Side-chain changes in a nanobody against a putative Frankia transcriptional regulator

The target is a putative transcriptional regulator from Frankia, possibly a single domain of it, with the sequence: MSRKNAHHHGEAASESDADSAAGVQRVRERLRAIRQLRGLTQQQVADRCGLTRTAVTDLESGRRRDISLGQALIIASALDVDLGRLLDPEPLDIVLARVQ

The starting nanobody, numbered sequentially along its chain, is: QVQLQESGGGLVQAGGSLRLSCAASGISISGQAVAWYRQTPGKQRERIAIIITEDIIFYVDSVKGRFTISRDDAKNTMYLQMNSLIPEDTAVYYCNLNYLGPDLSEIFWGRGTQVTVSS

In silico complex, binder last:
């Protein structure tokens, strides 16, 4: 399946990885944008949720490939935002308007 | 050394206009969230305008339609055009940069510029 069909497209497994990466990147952008909207530094977020500053920095920058559900929940709480806002299918400007 | 320097403040008659500038040195504003705040004595500093990402802009209701935040990344400068000024706009105005780079995450503030609107 992957290499036979993927050879036509070249990359069925890469396509699935790219979709997952795009979704994680969207959540990452929302975390950063909401933090900026709240006027918070990465250290302030880390303090609120008991993570190191480096953990918040790595999550926002994409240094870590995935975001665990537990981390998303903790950071959403630190940003005073519902987890659903991180997953919301709406464009970023609409999401930001709703959480402000 | 990073510096944000506001200019363009001063005394203006009600109904008048001012344009504030904030030049950044030692750091690039490109791709970063930039904002204007203001503060009156005895009150907390209030964010009145912000640009998030390239083009998402929010204003507080009291300035919406009268004030315009903008940026010129080539000049490393952000602006606040203030029209239809009223005495309630009298405050110290501060520019703000929420910087995120590969090795640094930090909020920078300007020193502030006084705007006084007389009736």
């Amino acid at each position: 399946m992957s290499r036979k069909n993927a050879h036509h497209h070249g990359e069925a497994a890469s396509e699935s990885d790219a979709d997952s990466a795009a979704g994680v990147q969207r959540v990452r952008e929302r975390l950063r944008a909401i933090r900026q909207l709240r006027g918070l530094t990465q250290q302030q977020v880390a303090d609120r949720c008991g993570l190191t500053r480096t953990a918040v920095t790595d999550l926002e920058s994409g240094r870590r490939r995935d975001i665990s559900l537990g981390q998303a929940l903790i950071i959403a709480s630190a940003l005073d935002v519902d987890l659903g806002r991180l997953l919301d299918p709406e464009p970023l400007d609409i999401v930001l308007a709703r959480v402000q | 050394q990073v510096q944000l320097q506001e200019s363009g403040g001063g005394l203006v008659q009600a109904g008048g206009s001012l344009r504030l500038s904030c030049a950044a040195s030692g750091i690039s504003i490109s791709g970063q969230a930039v904002a204007w705040y203001r503060q009156t004595p005895g009150k907390q500093r209030e964010r009145i305008a912000i640009i998030i990402t390239e083009d998402i802009i929010f204003y507080v209701d009291s300035v919406k339609g009268r004030f315009t935040i903008s940026r010129d990344d080539a000049k490393n400068t952000m602006y606040l055009q203030m029209n239809s000024l009223i005495p309630e706009d009298t405050a110290v105005y501060y520019c703000n940069l929420n910087y995120l780079g590969p090795d640094l995450s930090e909020i920078f503030w300007g020193r502030g510029t006084q705007v006084t609107v007389s009736s």

All structures and binding effects described here are computed predictions, and none was measured.

The first mutant is F58W+I107M, and its computed binding goes down relative to the starting design, which serves as the initial reference. In the reference, F58 in CDR2 lies against target L37, L96, A97 and Q100, while I107 in CDR3 touches target T41. The mutant cannot be placed reliably on the target, so the loss cannot be traced to either the larger ring or the more flexible methionine.

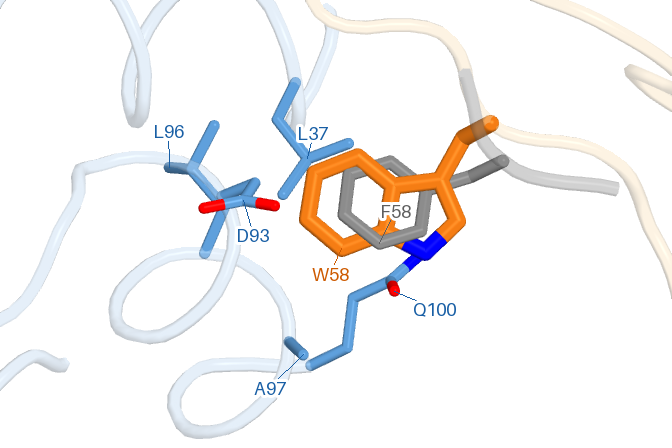
F58W is shown near target L37, L96, A97 and Q100, with the old side chain gray, the new one orange and target residues blue. Dashes in these pictures mark polar contacts in a single prediction; some don't hold up in repeat predictions, and the text doesn't count them.

With F58H+L104Y, computed binding also goes down. Histidine offers a more polar ring to the largely hydrophobic surface that F58 covers, and tyrosine replaces a CDR3 leucine with no consistent target contact. The predicted complex is again too uncertain to show which change matters.

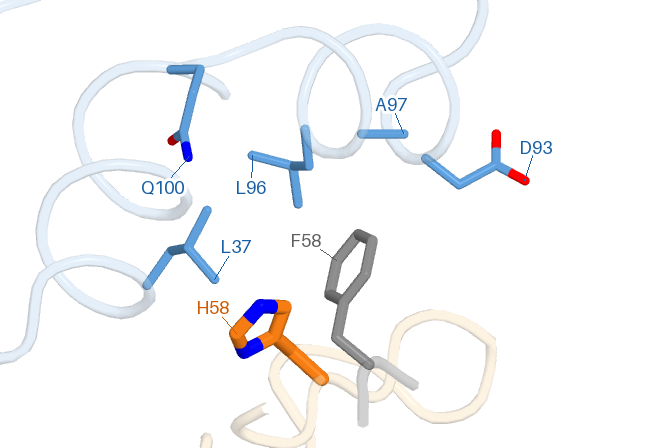
F58H is drawn beside target L37, L96, A97 and Q100.

F58L alone sends computed binding sharply up. Leucine keeps the contacts with target L96, A97 and Q100 but gives up L37, which binder I50 now touches. Binder R47 and the backbone of binder Y59 both gain hydrogen bonds to target Q100, although binder I52 loses target L96. The smaller, branched side chain probably lets its neighbors settle more closely while still covering the hydrophobic patch. This mutant becomes the reference.

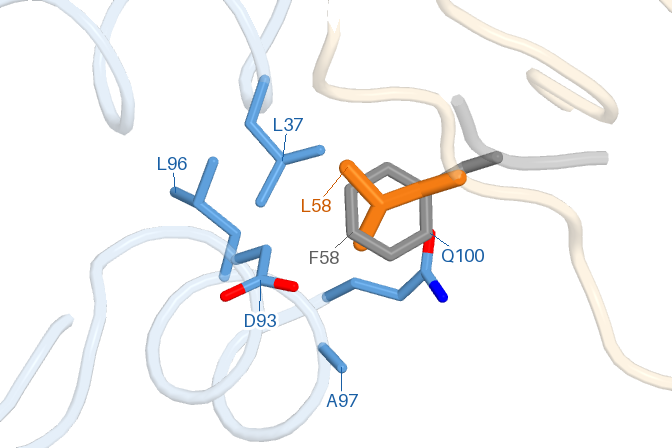
F58L appears with target L37, L96, A97 and Q100.

The CDR2 change I52V makes computed binding go down. Isoleucine reaches target A33, Q36 and L37, whereas valine, one carbon shorter, reaches only Q36. The backbone of binder T53 gains a hydrogen bond to target Q36, but binder S105 loses its bond to the backbone of target Q42. The extra carbon seems to be needed to meet the nonpolar face of this helix.

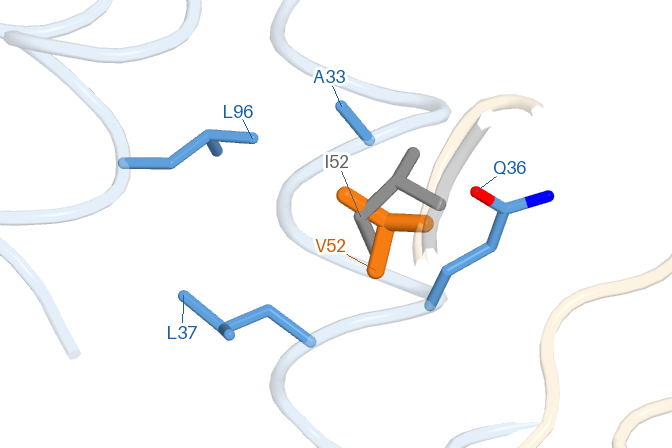
I52V is shown next to target A33, Q36 and L37.

Computed binding goes down steeply for I50E+L100Y. In the reference, I50 in CDR2 rests against target L37 and L100 in CDR3 against target Q42. A charge beside a leucine could be costly, as could a bulky ring in CDR3, but no dependable model of the complex emerges to separate these possibilities.

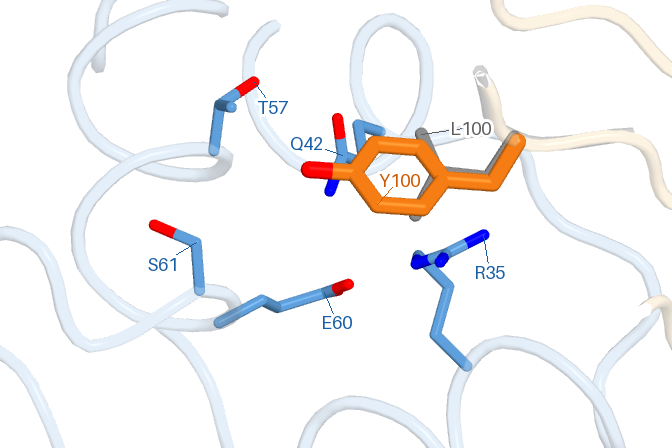
L100Y is laid onto the earlier design's pose, near target R35, Q42 and E60.

For G31D+S105D, computed binding goes up. Position 31 in CDR1 makes no persistent contact before or after. In CDR3, S105 has only a hydrogen bond to the backbone of target Q42, whereas D105 bonds to the backbones of Q42 and Q43 and lies against target T41, Q42 and R53. A carboxylate is well suited to exposed backbone NH groups with an arginine nearby. The contacts therefore point to S105D, though neither change is tested alone. Both enter the reference.

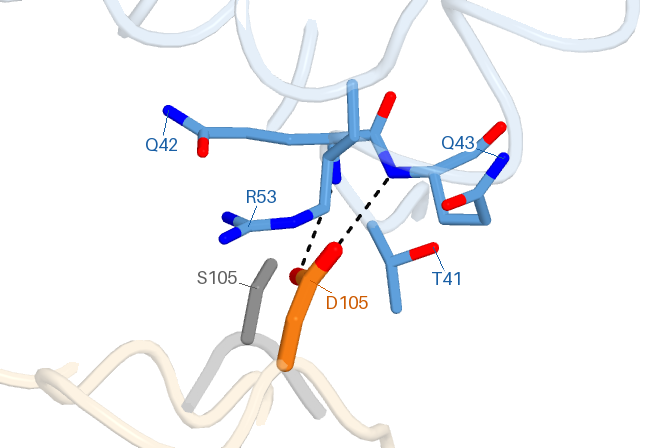
S105D is seen among target T41, Q42, Q43 and R53.

Y59L+D105H takes computed binding a long way down. Y59 in CDR2 bonds to target Q100 through its backbone, which leucine could in principle also do. Histidine at 105 removes the charge suited to the surroundings of target Q42, Q43 and R53, making it the likelier cause. Without a trustworthy placement of the mutant, this remains an inference.

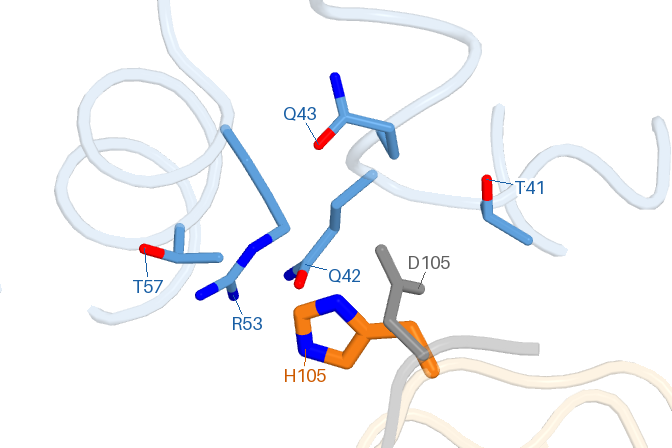
D105H is drawn with target T41, Q42, Q43 and R53.

L100D leaves computed binding essentially level. Like leucine, aspartate touches target Q42, and it adds salt bridges to target R32 and R35. The backbones of binder D31 and G101 also gain hydrogen bonds, to target R32 and R53 respectively. However, the new carboxylate sits close to the like charge of target E60. That repulsion, with the cost of stripping water from charged groups, may cancel the gains. The reference keeps L100.

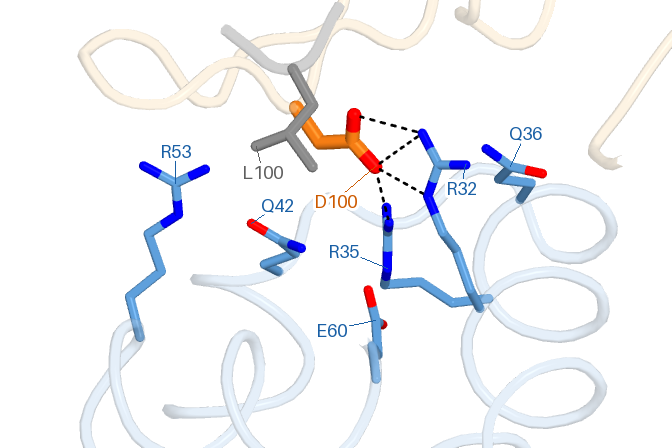
L100D is shown with target R32, R35, Q42 and E60.

In the L58M+N98W mutant, computed binding goes down heavily. The changes replace the leucine that covers target L96, A97 and Q100 and a CDR3 asparagine that hydrogen-bonds to the backbone of target L40. Tryptophan may be too large beside that loop, but the binding mode is unresolved and methionine may share the responsibility.

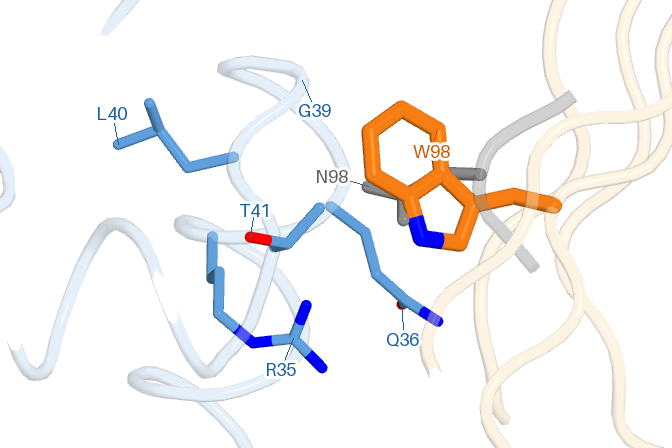
N98W appears beside target R35, Q36, L40 and T41.

The single CDR3 change G101D drives computed binding far down. Neither residue makes a lasting target contact. Elsewhere, binder N98, L100 and P102 gain contacts with target R35, R32 and R53 respectively, while binder I52 loses target Q36. These shifts do not explain so large a fall. Glycine may permit a loop conformation that aspartate disfavors.

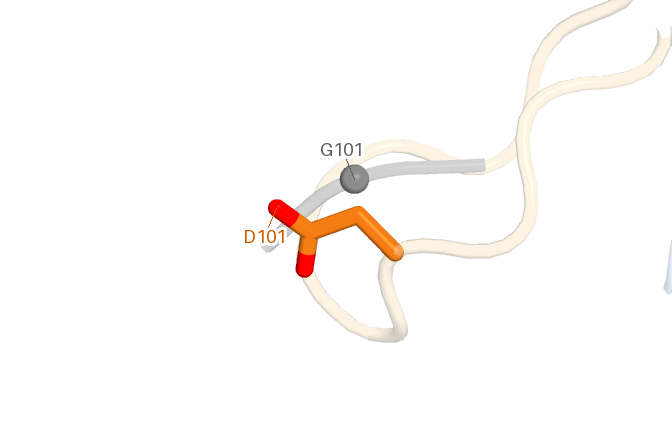
G101D is shown with no target residue close enough to be drawn.

I107K likewise brings computed binding down by a wide margin. Isoleucine in the reference lies against target L40 and T41, and lysine trades this packing for a hydrogen bond to the backbone of target G39. At the other end of the interface, binder L58 loses target Q100. A flexible, charged side chain appears to be a poor substitute for a branched nonpolar one against this loop.

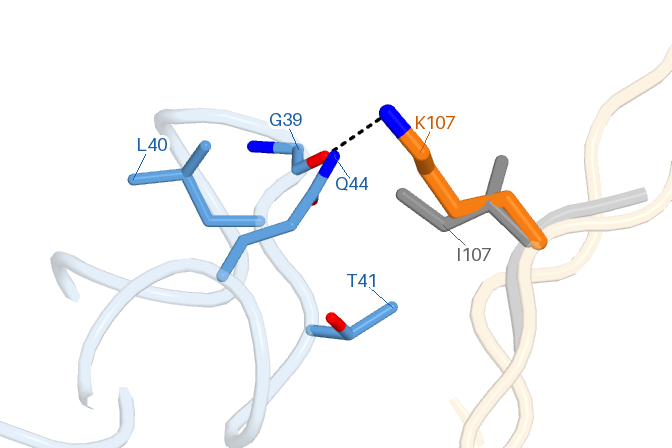
I107K is drawn next to target G39, L40 and T41.

Computed binding stays about the same with I50S+Y59H. Serine only grazes target L37, H59 preserves the backbone hydrogen bond to target Q100, and binder T53 gains contact with target A33. Unless the changes offset each other, neither the bulk of I50 nor the particular ring of Y59 contributes much. The reference is retained.

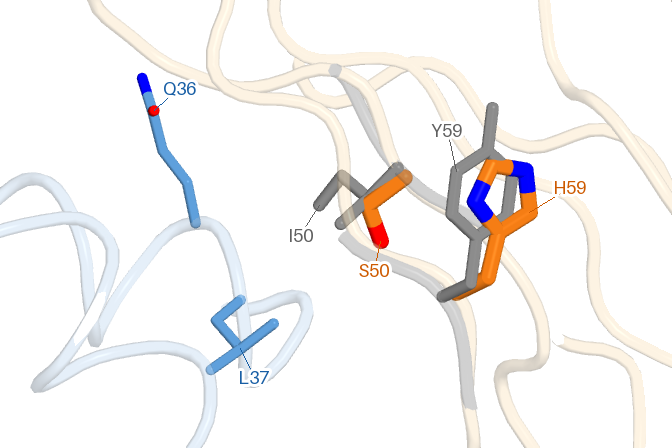
I50S and Y59H are shown with target Q36 and L37.

At the same positions, I50F+Y59D sends computed binding down. Phenylalanine reaches target Q36 as well as L37, and D59 still makes the backbone bond to target Q100. However, binder I52 loses target Q36 and binder I56 loses target L96. The ring may gain its contact by displacing its CDR2 neighbors, although the new charge at 59 could also contribute.

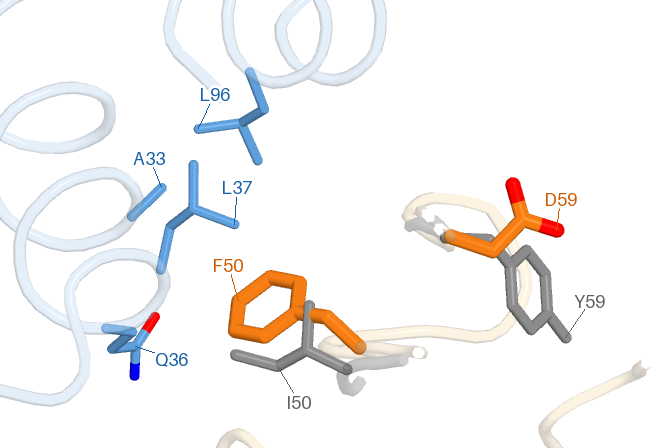
I50F and Y59D appear with target A33, Q36, L37 and L96.

With L58W, computed binding goes down markedly. Tryptophan keeps only target Q100, abandoning L96 and A97. The backbone bond from binder Y59 to target Q100 also disappears, as does the contact of binder I107 with target L40, while binder T53 gains target A33. The large ring apparently cannot sit where leucine does and disturbs the fit well beyond its own position.

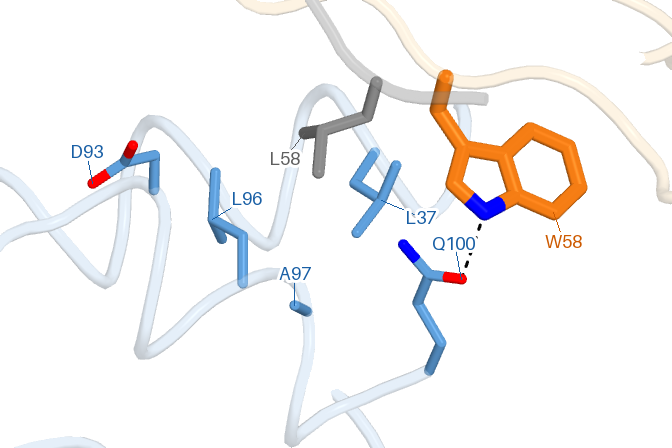
L58W is seen beside target L96, A97 and Q100.

D105N+I107K pulls computed binding far down. The mutant finds no well-defined position on the target. Asparagine keeps roughly the shape of aspartate but lacks its charge near target R53, and lysine replaces the residue lying against target L40 and T41. Because I107K causes a large fall by itself, this result says little about D105N.

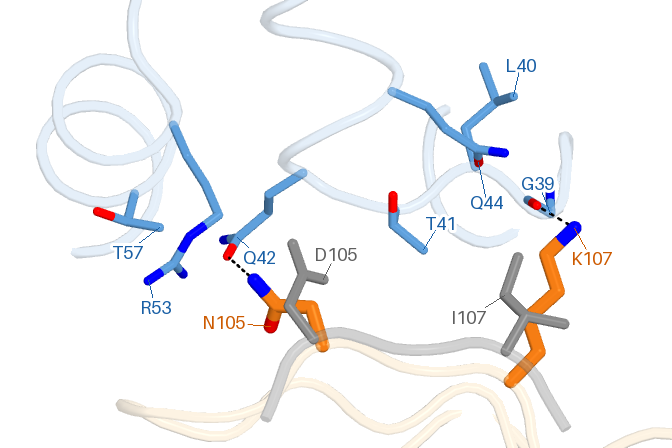
D105N and I107K are drawn with target L40, T41, Q42 and R53.

Computed binding also goes down greatly for N98S+D105Y. Serine may be too short to keep the bond from N98 to the backbone of target L40, and tyrosine puts a large neutral ring where a compact carboxylate meets the backbones of target Q42 and Q43. The model is too uncertain to confirm either explanation.

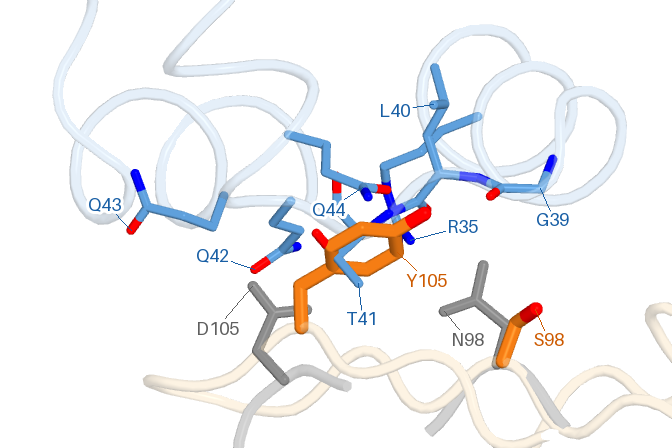
D105Y and N98S are laid onto the earlier design's pose, near target L40, T41, Q42 and Q43.

L58F+I107V moves computed binding a long way down. Phenylalanine touches target L37 again, along with L96, A97 and Q100, but the backbone bond from binder Y59 to target Q100 is lost. Valine only brushes target G39 and T41, and binder T53 gains target A33. Reversing the earlier favorable F58L probably accounts for part of the fall, and the shorter side chain at 107 may add to it.

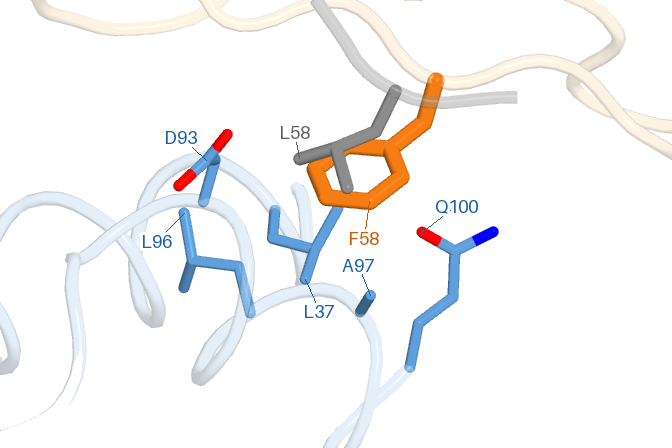
L58F is shown among target L37, L96, A97 and Q100.

With N98L+L104I, computed binding goes up. Leucine at 98 gives up the hydrogen bond to the backbone of target L40 and instead fits against target Q36, L40 and T41. Binder E54 gains a hydrogen bond to target Q36 and a contact with target L92, while binder I107 loses target L40. Position 104 has no regular contact in either form. Nonpolar packing at 98 is thus the likelier source of the gain, though an indirect effect of L104I is possible. Both changes pass into the reference.

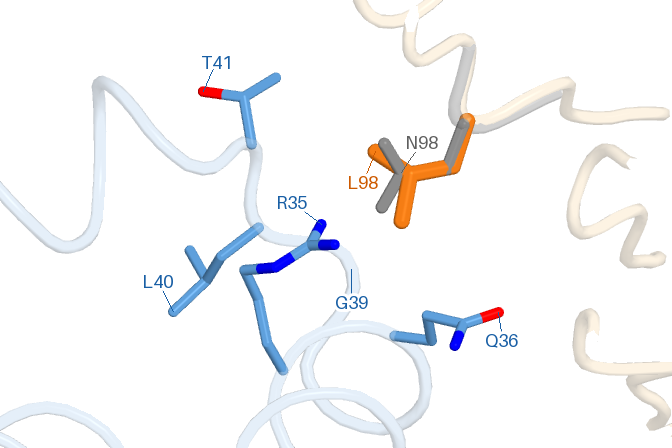
N98L appears next to target Q36, L40 and T41.

Computed binding goes down strongly for I52V+L58Y. The changes shorten the isoleucine that touches target A33 and Q36 and put a ring back against target L96, A97 and Q100. No credible complex is predicted, but the outcome agrees with the earlier results for valine at 52 and aromatic residues at 58.

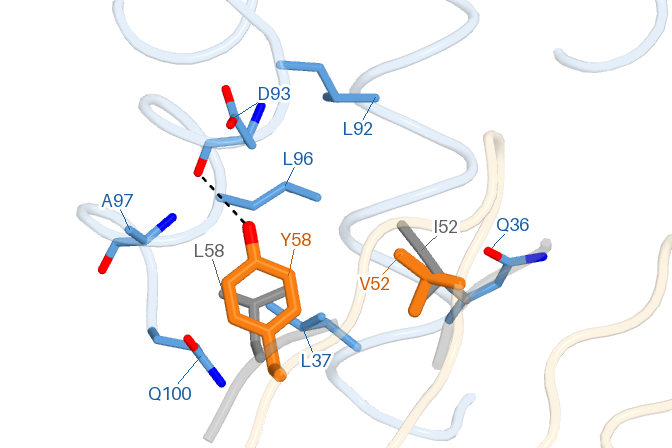
L58Y and I52V are drawn with target Q36, L37, L96, A97 and Q100.

The best design overall carries G31D+F58L+N98L+L104I+S105D. Its computed binding is far above that of the start, and its interface is predicted with confidence. Its sequence is: QVQLQESGGGLVQAGGSLRLSCAASGISISDQAVAWYRQTPGKQRERIAIIITEDIILYVDSVKGRFTISRDDAKNTMYLQMNSLIPEDTAVYYCNLLYLGPDIDEIFWGRGTQVTVSS

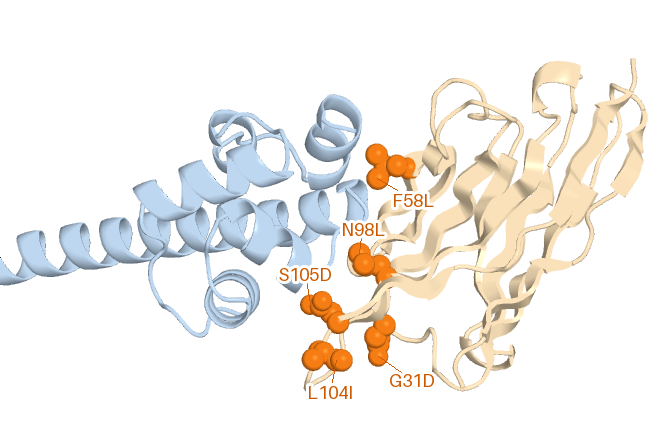
The whole final complex is shown with the target pale blue, the binder pale orange and the side chains that differ from the start as orange spheres.

Against this target, the predictions favor medium-sized aliphatic side chains on the helical surfaces. The clearest preference is for leucine at binder position 58, covering target L96 and A97 while binder R47 and the backbone of binder Y59 bond to target Q100. Isoleucine at 52 suits target A33 and Q36. Binder I56 lies against target L92, D93 and L96, and binder T53 and E54 bond to target Q36, with E54 also forming a salt bridge to target R32, although these positions are never varied.

In CDR3, the predictions favor leucine at 98 and isoleucine at 107 against the target loop around L40 and T41, and glycine at 101. They also favor aspartate at 105, which in the final model bonds to the backbone of target Q42 and forms a salt bridge with target R53. The support for L98 and D105 comes from paired changes. Position 100 accepts leucine or aspartate, and serine at 50 is tolerated together with histidine at 59.

The changes to avoid, on these predictions, are aromatic rings at 58, valine at 52, aspartate at 101 and lysine at 107. Large rings at 50, 98, 100 and 105 are also suspect, though each appears only alongside another change. Throughout, a new contact is a poor guide to computed binding unless the neighboring residues keep their fit and the surrounding charges suit it.